The surface this nanobody covers runs from a helical face, past a short loop, onto neighbouring strands. It belongs to a PadR N-terminal domain-containing transcription regulator from a Candidatus Bathyarchaeota archaeon. All structures and binding effects here are computed, not measured, and may be mistaken.

Target: MYFNIIKELYKDDLLKIKMMKMSEMEEELVRGVIRNLSRLIILWILRQESRSGYNVLKEMQRLTEQKFHPGIVYPLLYELEDETFISGEWVRKNKRRIKRYTITEKGKELLNRLHRLFEFPMKEILHDFLSNKNS

Starting nanobody: QVQLQESGGGLVQAGGSLRLSCAASGITLSDYAAAWYRQTPGKQRERIAIIFDDGYTYYVDSVKGRFTISRDDAKNTMYLQMNSLIPEDTAVYYCNLIYFGEDYQEEFWGRGTQVTVSS

Co-folded model of the target and the binder:
Amino acid sequence: MYFNIIKELYKDDLLKIKMMKMSEMEEELVRGVIRNLSRLIILWILRQESRSGYNVLKEMQRLTEQKFHPGIVYPLLYELEDETFISGEWVRKNKRRIKRYTITEKGKELLNRLHRLFEFPMKEILHDFLSNKNS
Amino acid sequence: QVQLQESGGGLVQAGGSLRLSCAASGITLSDYAAAWYRQTPGKQRERIAIIFDDGYTYYVDSVKGRFTISRDDAKNTMYLQMNSLIPEDTAVYYCNLIYFGEDYQEEFWGRGTQVTVSS
């Protein structure tokens, strides 16, 4: 029903509004997944080594081959710190300072829970995603 | 000597608009990201908008679509246009300059300007 209507109502303003809403919902879903994956990646990066926010951003870009704006990355760092998954410490060098982040035990526990998720309920789904390049 | 001076605050009725300005002296605005924070009594200071030196902006959800941050690097000044104000926007508003460098971070704060939105 709806697919036939789309073909007949292509220039209808109501159809355009409906198609716009569907696209916006799809984009919001994808952005939400990327935002949550970015939190996971930040925690993983900081589990390897304490880092400044600048170095976290650079490492995210290396690992994902995606360009990240500081305006996306720093709010995520602030949120993770507020939730105590990471902790920040100002380190002074001469007349300058930089904030370095370290993963907490709470943050490590979160990563362990996410690892178990990928091993038990998500493993089959992820295997299917990685295997279906030409479907 | 670095100074940030906010202006444009005051009393406004709900639904009204205000434009805040932050003039910087002793520092070149174009080297910094610029942000507006607000604070209500008994709460932590909240960053509500930020604009980077390349023009990229970010807003918290509570002000998105109503507030617009901008910068005029030639005048060494940044702005916050606040539209459709509600009583919950009542706060002291602070401007803040932030440098997110590879080897260091640096920030400066203004003294704050009161915004009061009456119902």

Numbering is sequential along each chain, not by an antibody scheme. Changes are always in the binder.

## Step 1: Tyr104Phe

Tyr104, in CDR3, rests against target Arg96. Would Tyr104Phe make a stronger or a weaker candidate?

Prediction: Neither; it seems equivalent. Phenylalanine keeps that contact, suggesting the hydroxyl is dispensable. The starting design remains the current lead.

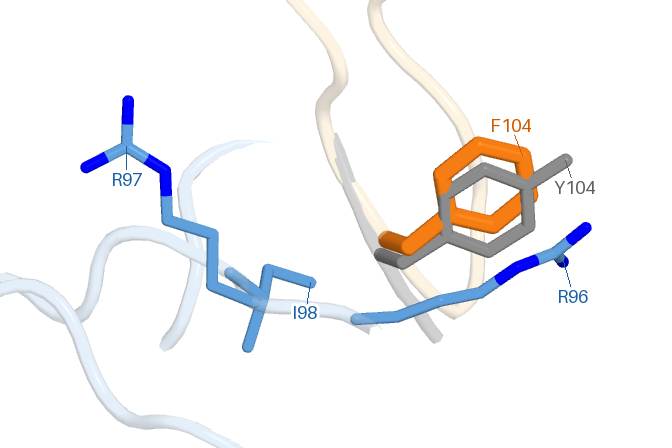
Tyr104Phe near target Arg96, with the old side chain gray, the new one orange and target residues blue. Dashes in these pictures mark polar contacts in a single prediction; the discussion ignores those that don't recur across predictions.

## Step 2: Gln105Glu

CDR3's Gln105 touches target Trp90 and hydrogen-bonds to target Arg97, backbone to backbone. Does Gln105Glu help or hurt?

Prediction: It helps, and becomes the current lead. Glutamate keeps both contacts and adds target Ile98. Binder Glu107 gains a salt bridge to target Arg97, and binder Tyr58 a hydrogen bond to target Glu79. Negative charge probably suits these basic strands.

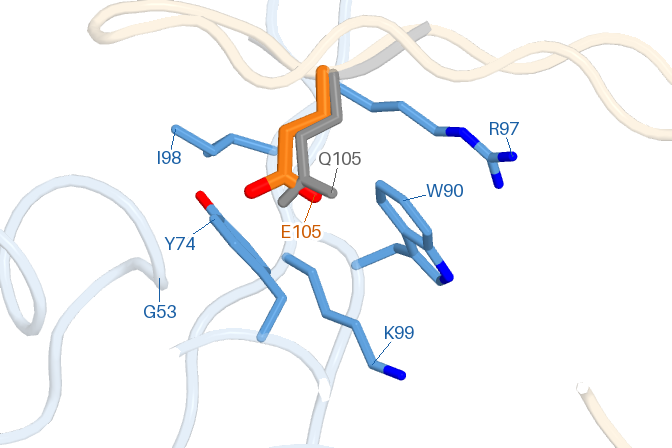
Gln105Glu with target Trp90, Arg97 and Ile98.

## Step 3: Tyr56Asp

Tyr56, in CDR2, covers target His69, Gly71 and Ile72. After Tyr56Asp, does the binder attach better?

Prediction: No, less well. Aspartate finds no stable partner, and binder Tyr58 loses its hydrogen bond. In this setting, nothing appears to replace the ring's packing.

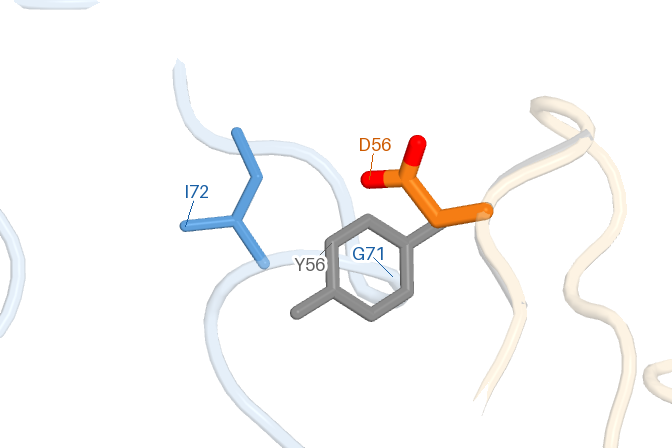
Tyr56Asp with target Gly71 and Ile72.

## Step 4: Gly101Ser+Glu102Asp+Glu106Asp

In CDR3, Gly101 grazes target Tyr54 and Ile98, Glu102 leans on that tyrosine, and Glu106 has no lasting contact. Is this variant a poorer binder than the current lead?

Prediction: Yes, far poorer. The contacts are essentially unchanged and do not explain the drop.

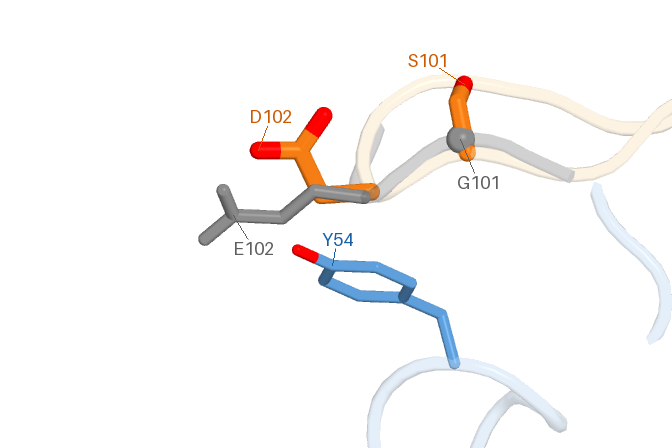
Gly101Ser and Glu102Asp with target Tyr54.

## Step 5: Asp54Ser+Tyr56Arg+Tyr58Ser

In CDR2, Asp54 hydrogen-bonds to target His69, Tyr56 covers target His69, Gly71 and Ile72, and Tyr58 meets target Pro75 and Glu79. With all three changed, is binding expected to drop?

Prediction: Yes, it drops. The binder shifts, and its serines make little or no contact. Arg56 reaches target Pro75 but sits near target Arg39, so repulsion may compound the lost packing.

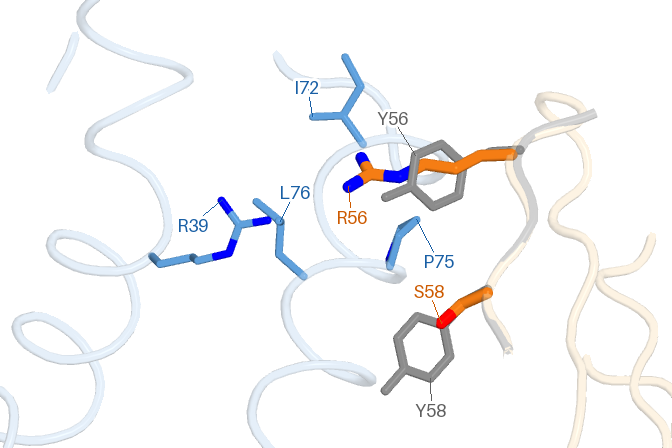
Tyr56Arg and Tyr58Ser with target Arg39 and Pro75.

## Step 6: Tyr58Phe+Gly101Lys+Glu102Val

Tyr58 contacts target Pro75 and Glu79, Gly101 skims target Tyr54 and Ile98, and Glu102 lies against that tyrosine. Would this variant be stronger or weaker?

Prediction: Much weaker, it seems. Phe58 keeps target Pro75 but cannot hydrogen-bond to Glu79, while Lys101 and Val102 only brush target Tyr54. A less acidic CDR3 may suit the basic strands poorly, though no change is isolated.

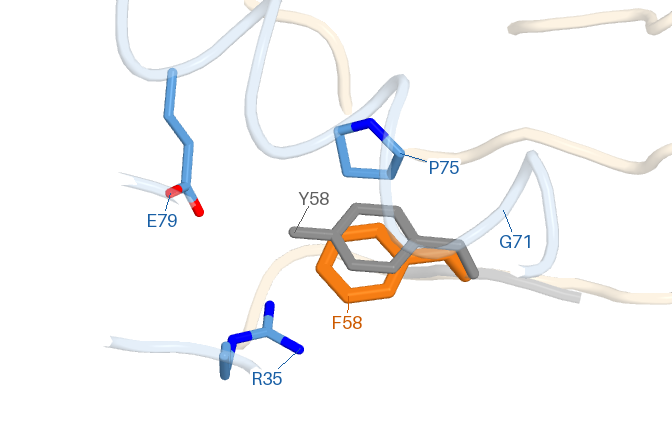
Tyr58Phe with target Pro75 and Glu79.

## Step 7: Asp54Leu

Asp54 touches and hydrogen-bonds to target His69. Does Asp54Leu help or hurt?

Prediction: It helps, and is carried forward. Leucine lies against the histidine while binder Asp53 takes over the hydrogen bond. Binder Phe52 gains target Pro75, and binder Tyr58 trades its hydrogen bond to target Glu79 for packing. A nonpolar side chain probably fits this loop better.

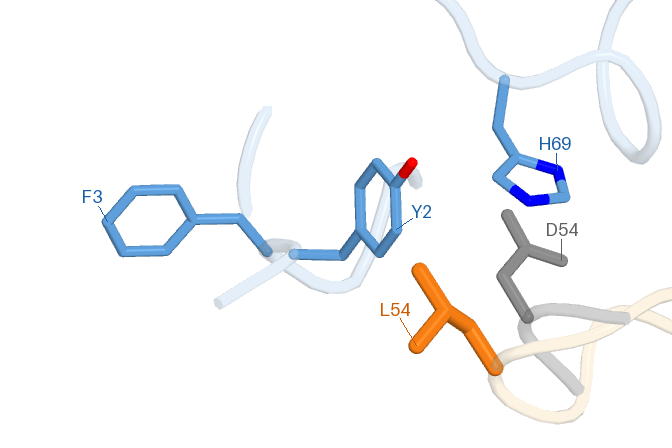
Asp54Leu with target Tyr2, Phe3 and His69.

## Step 8: Asp103Glu

CDR3's Asp103 only grazes target Ile98. Does Asp103Glu improve attachment?

Prediction: No, it is about as before. The longer side chain also brushes target Lys93, apparently too lightly to matter. The current lead stands.

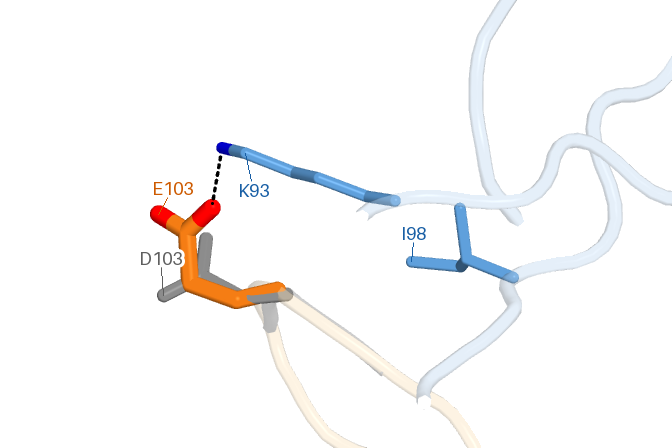
Asp103Glu with target Lys93 and Ile98.

## Step 9: Asp103Asn

Asp103Asn removes the charge from that same glancing contact with target Ile98. Is this a poorer binder?

Prediction: No, an equivalent one, and it is not kept. Asparagine touches just as lightly, so charge here seems unimportant.

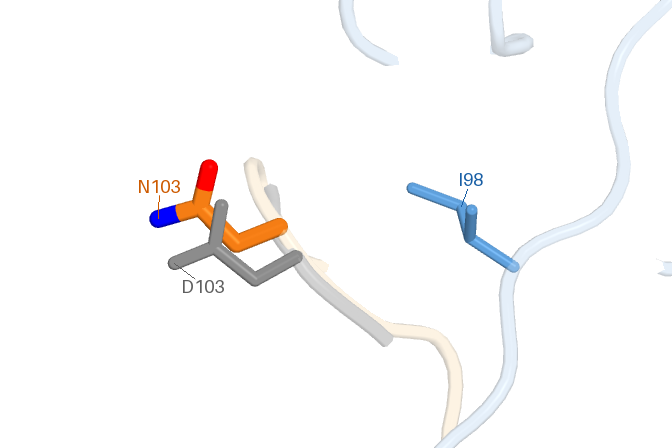
Asp103Asn with target Ile98.

## Step 10: Phe52Met

Phe52, in CDR2, sits against target Pro70, Gly71, Tyr74 and Pro75. Assuming Phe52Met is introduced, does binding drop?

Prediction: Yes, steeply. Methionine keeps all but Pro70, yet a flexible chain probably cannot match a flat ring against this surface.

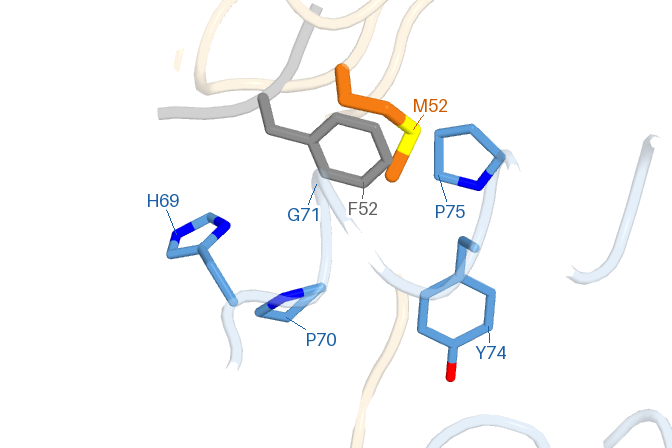
Phe52Met with target Pro70, Gly71, Tyr74 and Pro75.

## Step 11: Phe52Asn

Phe52Asn puts a small amide where the ring meets target Pro70, Gly71, Tyr74 and Pro75. Is the candidate stronger or weaker?

Prediction: Far weaker, it seems. No reliable binding arrangement emerges, consistent with this patch needing a large nonpolar partner.

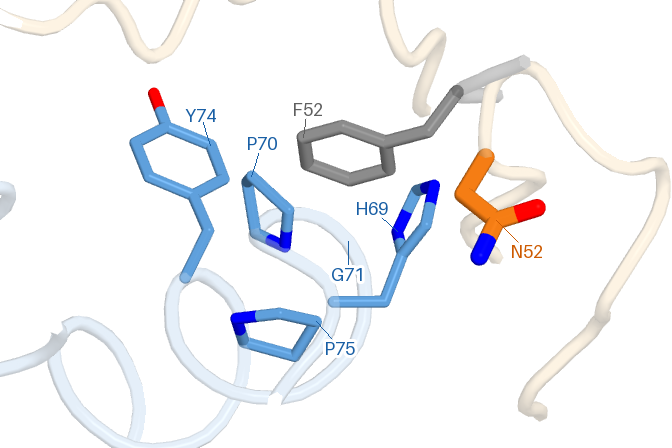
Phe52Asn with target Gly71, Tyr74 and Pro75.

## Step 12: Tyr56Trp+Tyr58Asn+Tyr104Asp

In the current lead, Tyr56 touches target Asn4, Ile5, His69, Gly71 and Ile72. Tyr58 meets target Pro75 and Glu79, and Tyr104 target Arg96. Does replacing all three help or hurt?

Prediction: It hurts badly. The binder repositions, with Trp56 on target Pro75, Asn58 hydrogen-bonded to target Asp82 and Asp104 on target Ile98. These contacts apparently cannot make up for the three tyrosines.

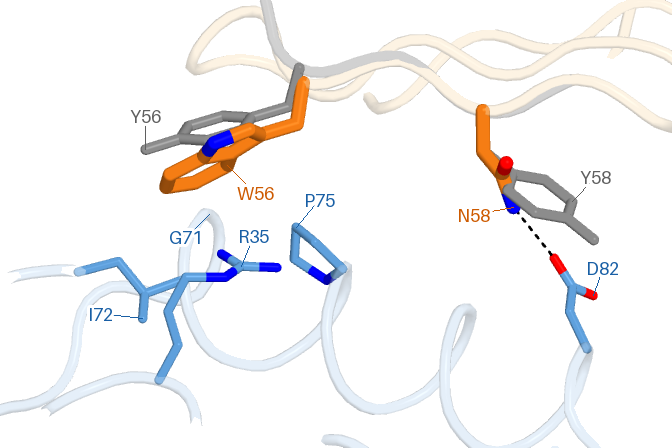
Tyr56Trp and Tyr58Asn with target Pro75 and Asp82.

## Step 13: Asp53Gln+Tyr56Asp+Tyr58Ile

CDR2's Asp53 hydrogen-bonds to target His69. Tyr56 covers that loop and the target's N-terminus, while Tyr58 lies on target Pro75 and Glu79. Does this variant attach better?

Prediction: Yes, and it becomes the current lead. Gln53 rests on target His69 and Gly71, Asp56 forms a salt bridge with target Arg35, and Ile58 meets target Tyr78 and Glu79. Binder Phe52 exchanges target Pro70 and Gly71 for Tyr78, and framework Arg47 pairs with target Asp82.

Tyr56Asp alone lowers predicted binding in step 3. Its new neighbours, including Leu54, may be what lets it reach a partner.

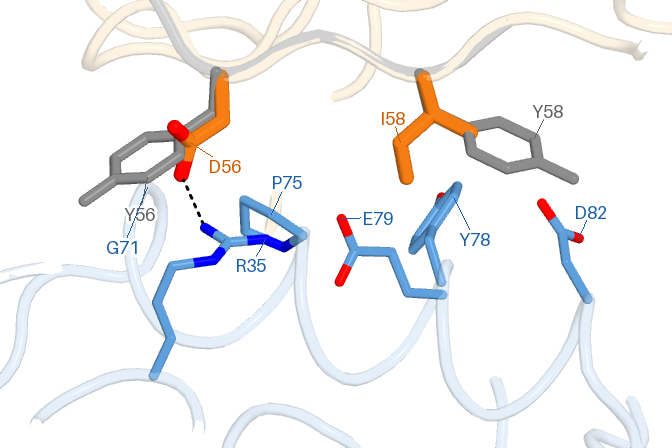
Tyr56Asp and Tyr58Ile with target Arg35, Tyr78 and Glu79.

## Step 14: Leu54Lys+Ile58Phe+Tyr104Phe

Leu54 now covers target His69, Gly71 and Ile72, Ile58 touches target Tyr78 and Glu79, and Tyr104 target Arg96. Is this variant a poorer binder?

Prediction: Yes, poorer. Lys54 retains only target His69. Phe58 adds target Pro75, but binder Ile50 and Phe52 leave target Tyr78, and binder Arg47 loses its salt bridge. Since Tyr104Phe is neutral in step 1, the CDR2 changes are the likelier cause.

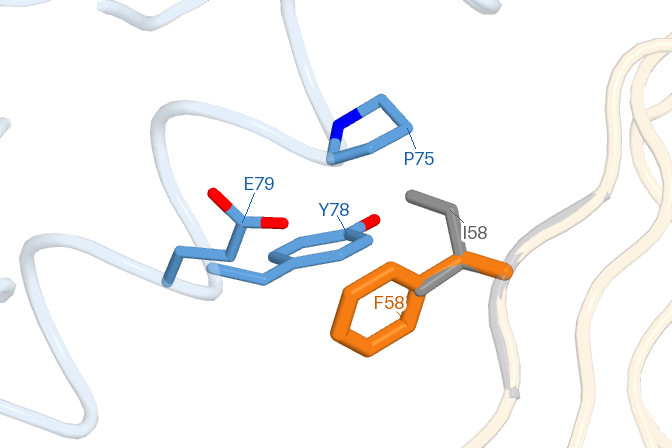
Ile58Phe with target Pro75, Tyr78 and Glu79.

## Step 15: Gly101Arg

Gly101 skims target Tyr54 and Ile98. With Gly101Arg, is binding expected to drop?

Prediction: No, it stays level, and the current lead stands. Arginine makes the same faint contacts, suggesting room to spare.

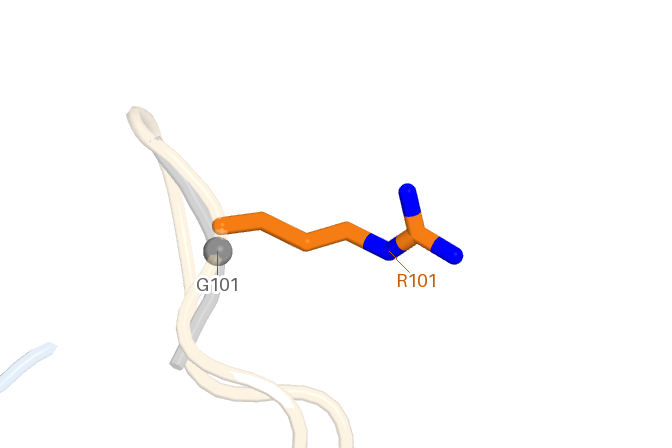
Gly101Arg, with no target residue near enough to draw.

## Step 16: Gly101Ser

Gly101Ser alters the same light contact with target Tyr54 and Ile98. Is the candidate stronger or weaker?

Prediction: Neither, so glycine stays. Serine's contacts remain faint, though binder Glu102 gains target Lys58. This points to the shortened glutamates as the likelier problem in step 4.

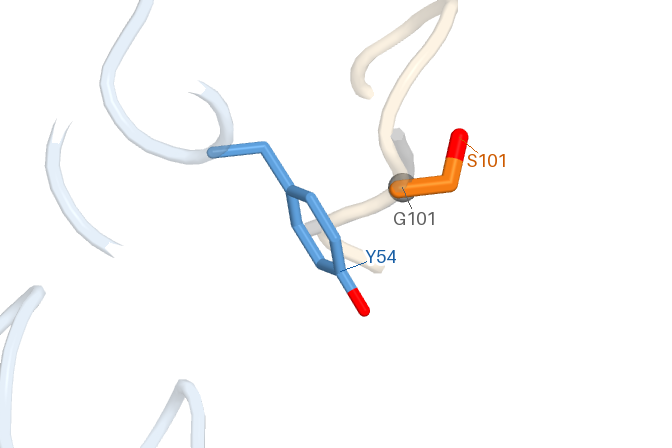
Gly101Ser with target Tyr54.

## Step 17: Phe52Leu+Gln53Asn+Ile58Val

Phe52 contacts target Tyr74, Pro75 and Tyr78, Gln53 target His69 and Gly71, and Ile58 target Tyr78 and Glu79. Does shrinking all three help or hurt?

Prediction: It hurts greatly, leaving no dependable model of the complex. Losing the Phe52 ring is a plausible cause, given steps 10 and 11, but the other changes may contribute.

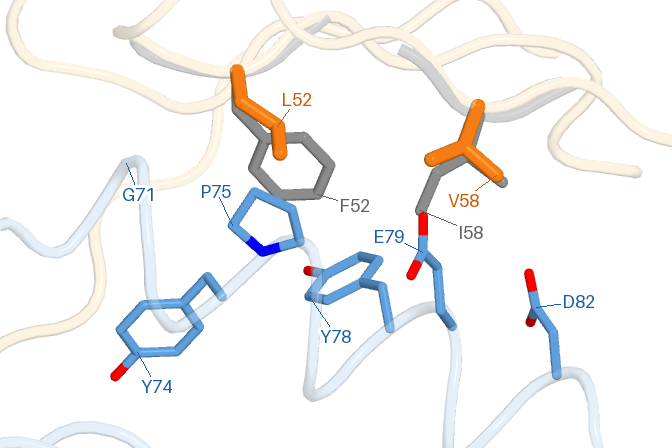
Phe52Leu and Ile58Val with target Tyr74, Pro75, Tyr78 and Glu79.

## What this target wants

The best design comes from step 13 and carries Asp53Gln+Asp54Leu+Tyr56Asp+Tyr58Ile+Gln105Glu. It is predicted to bind far better than the start, with a confidently modelled interface.

Final nanobody: QVQLQESGGGLVQAGGSLRLSCAASGITLSDYAAAWYRQTPGKQRERIAIIFQLGDTIYVDSVKGRFTISRDDAKNTMYLQMNSLIPEDTAVYYCNLIYFGEDYEEEFWGRGTQVTVSS

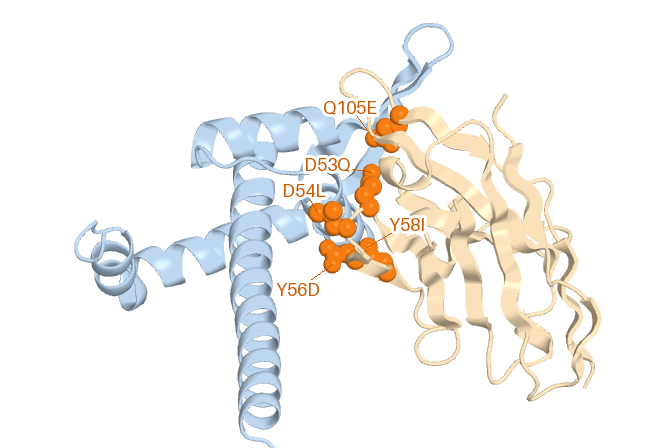
The final complex, with the target pale blue, the binder pale orange and changed side chains as orange spheres.

The predictions favor a nonpolar centre over target Tyr74, Pro75 and Tyr78, built around binder Phe52 and supported by Ile50, Ile58 and Phe100. They also favor leucine at binder position 54, against the target's His69 loop.

Around that centre, they favor complementary charges: binder Asp56 with target Arg35, binder Arg47 with target Asp82, and binder Glu107 with target Arg97. Asp56 is favored only alongside Leu54, Gln53 and Ile58. On the strands, glutamate is preferred to glutamine at binder position 105, whose backbone pairs with the target.

Binder positions 101 and 103 tolerate the single changes tried, and 104 accepts either tyrosine or phenylalanine. The predictions argue against giving up the Phe52 ring or removing CDR2 packing without a compensating contact. They also suggest caution with Glu102, since both variants that replace it fare far worse, although neither changes it alone.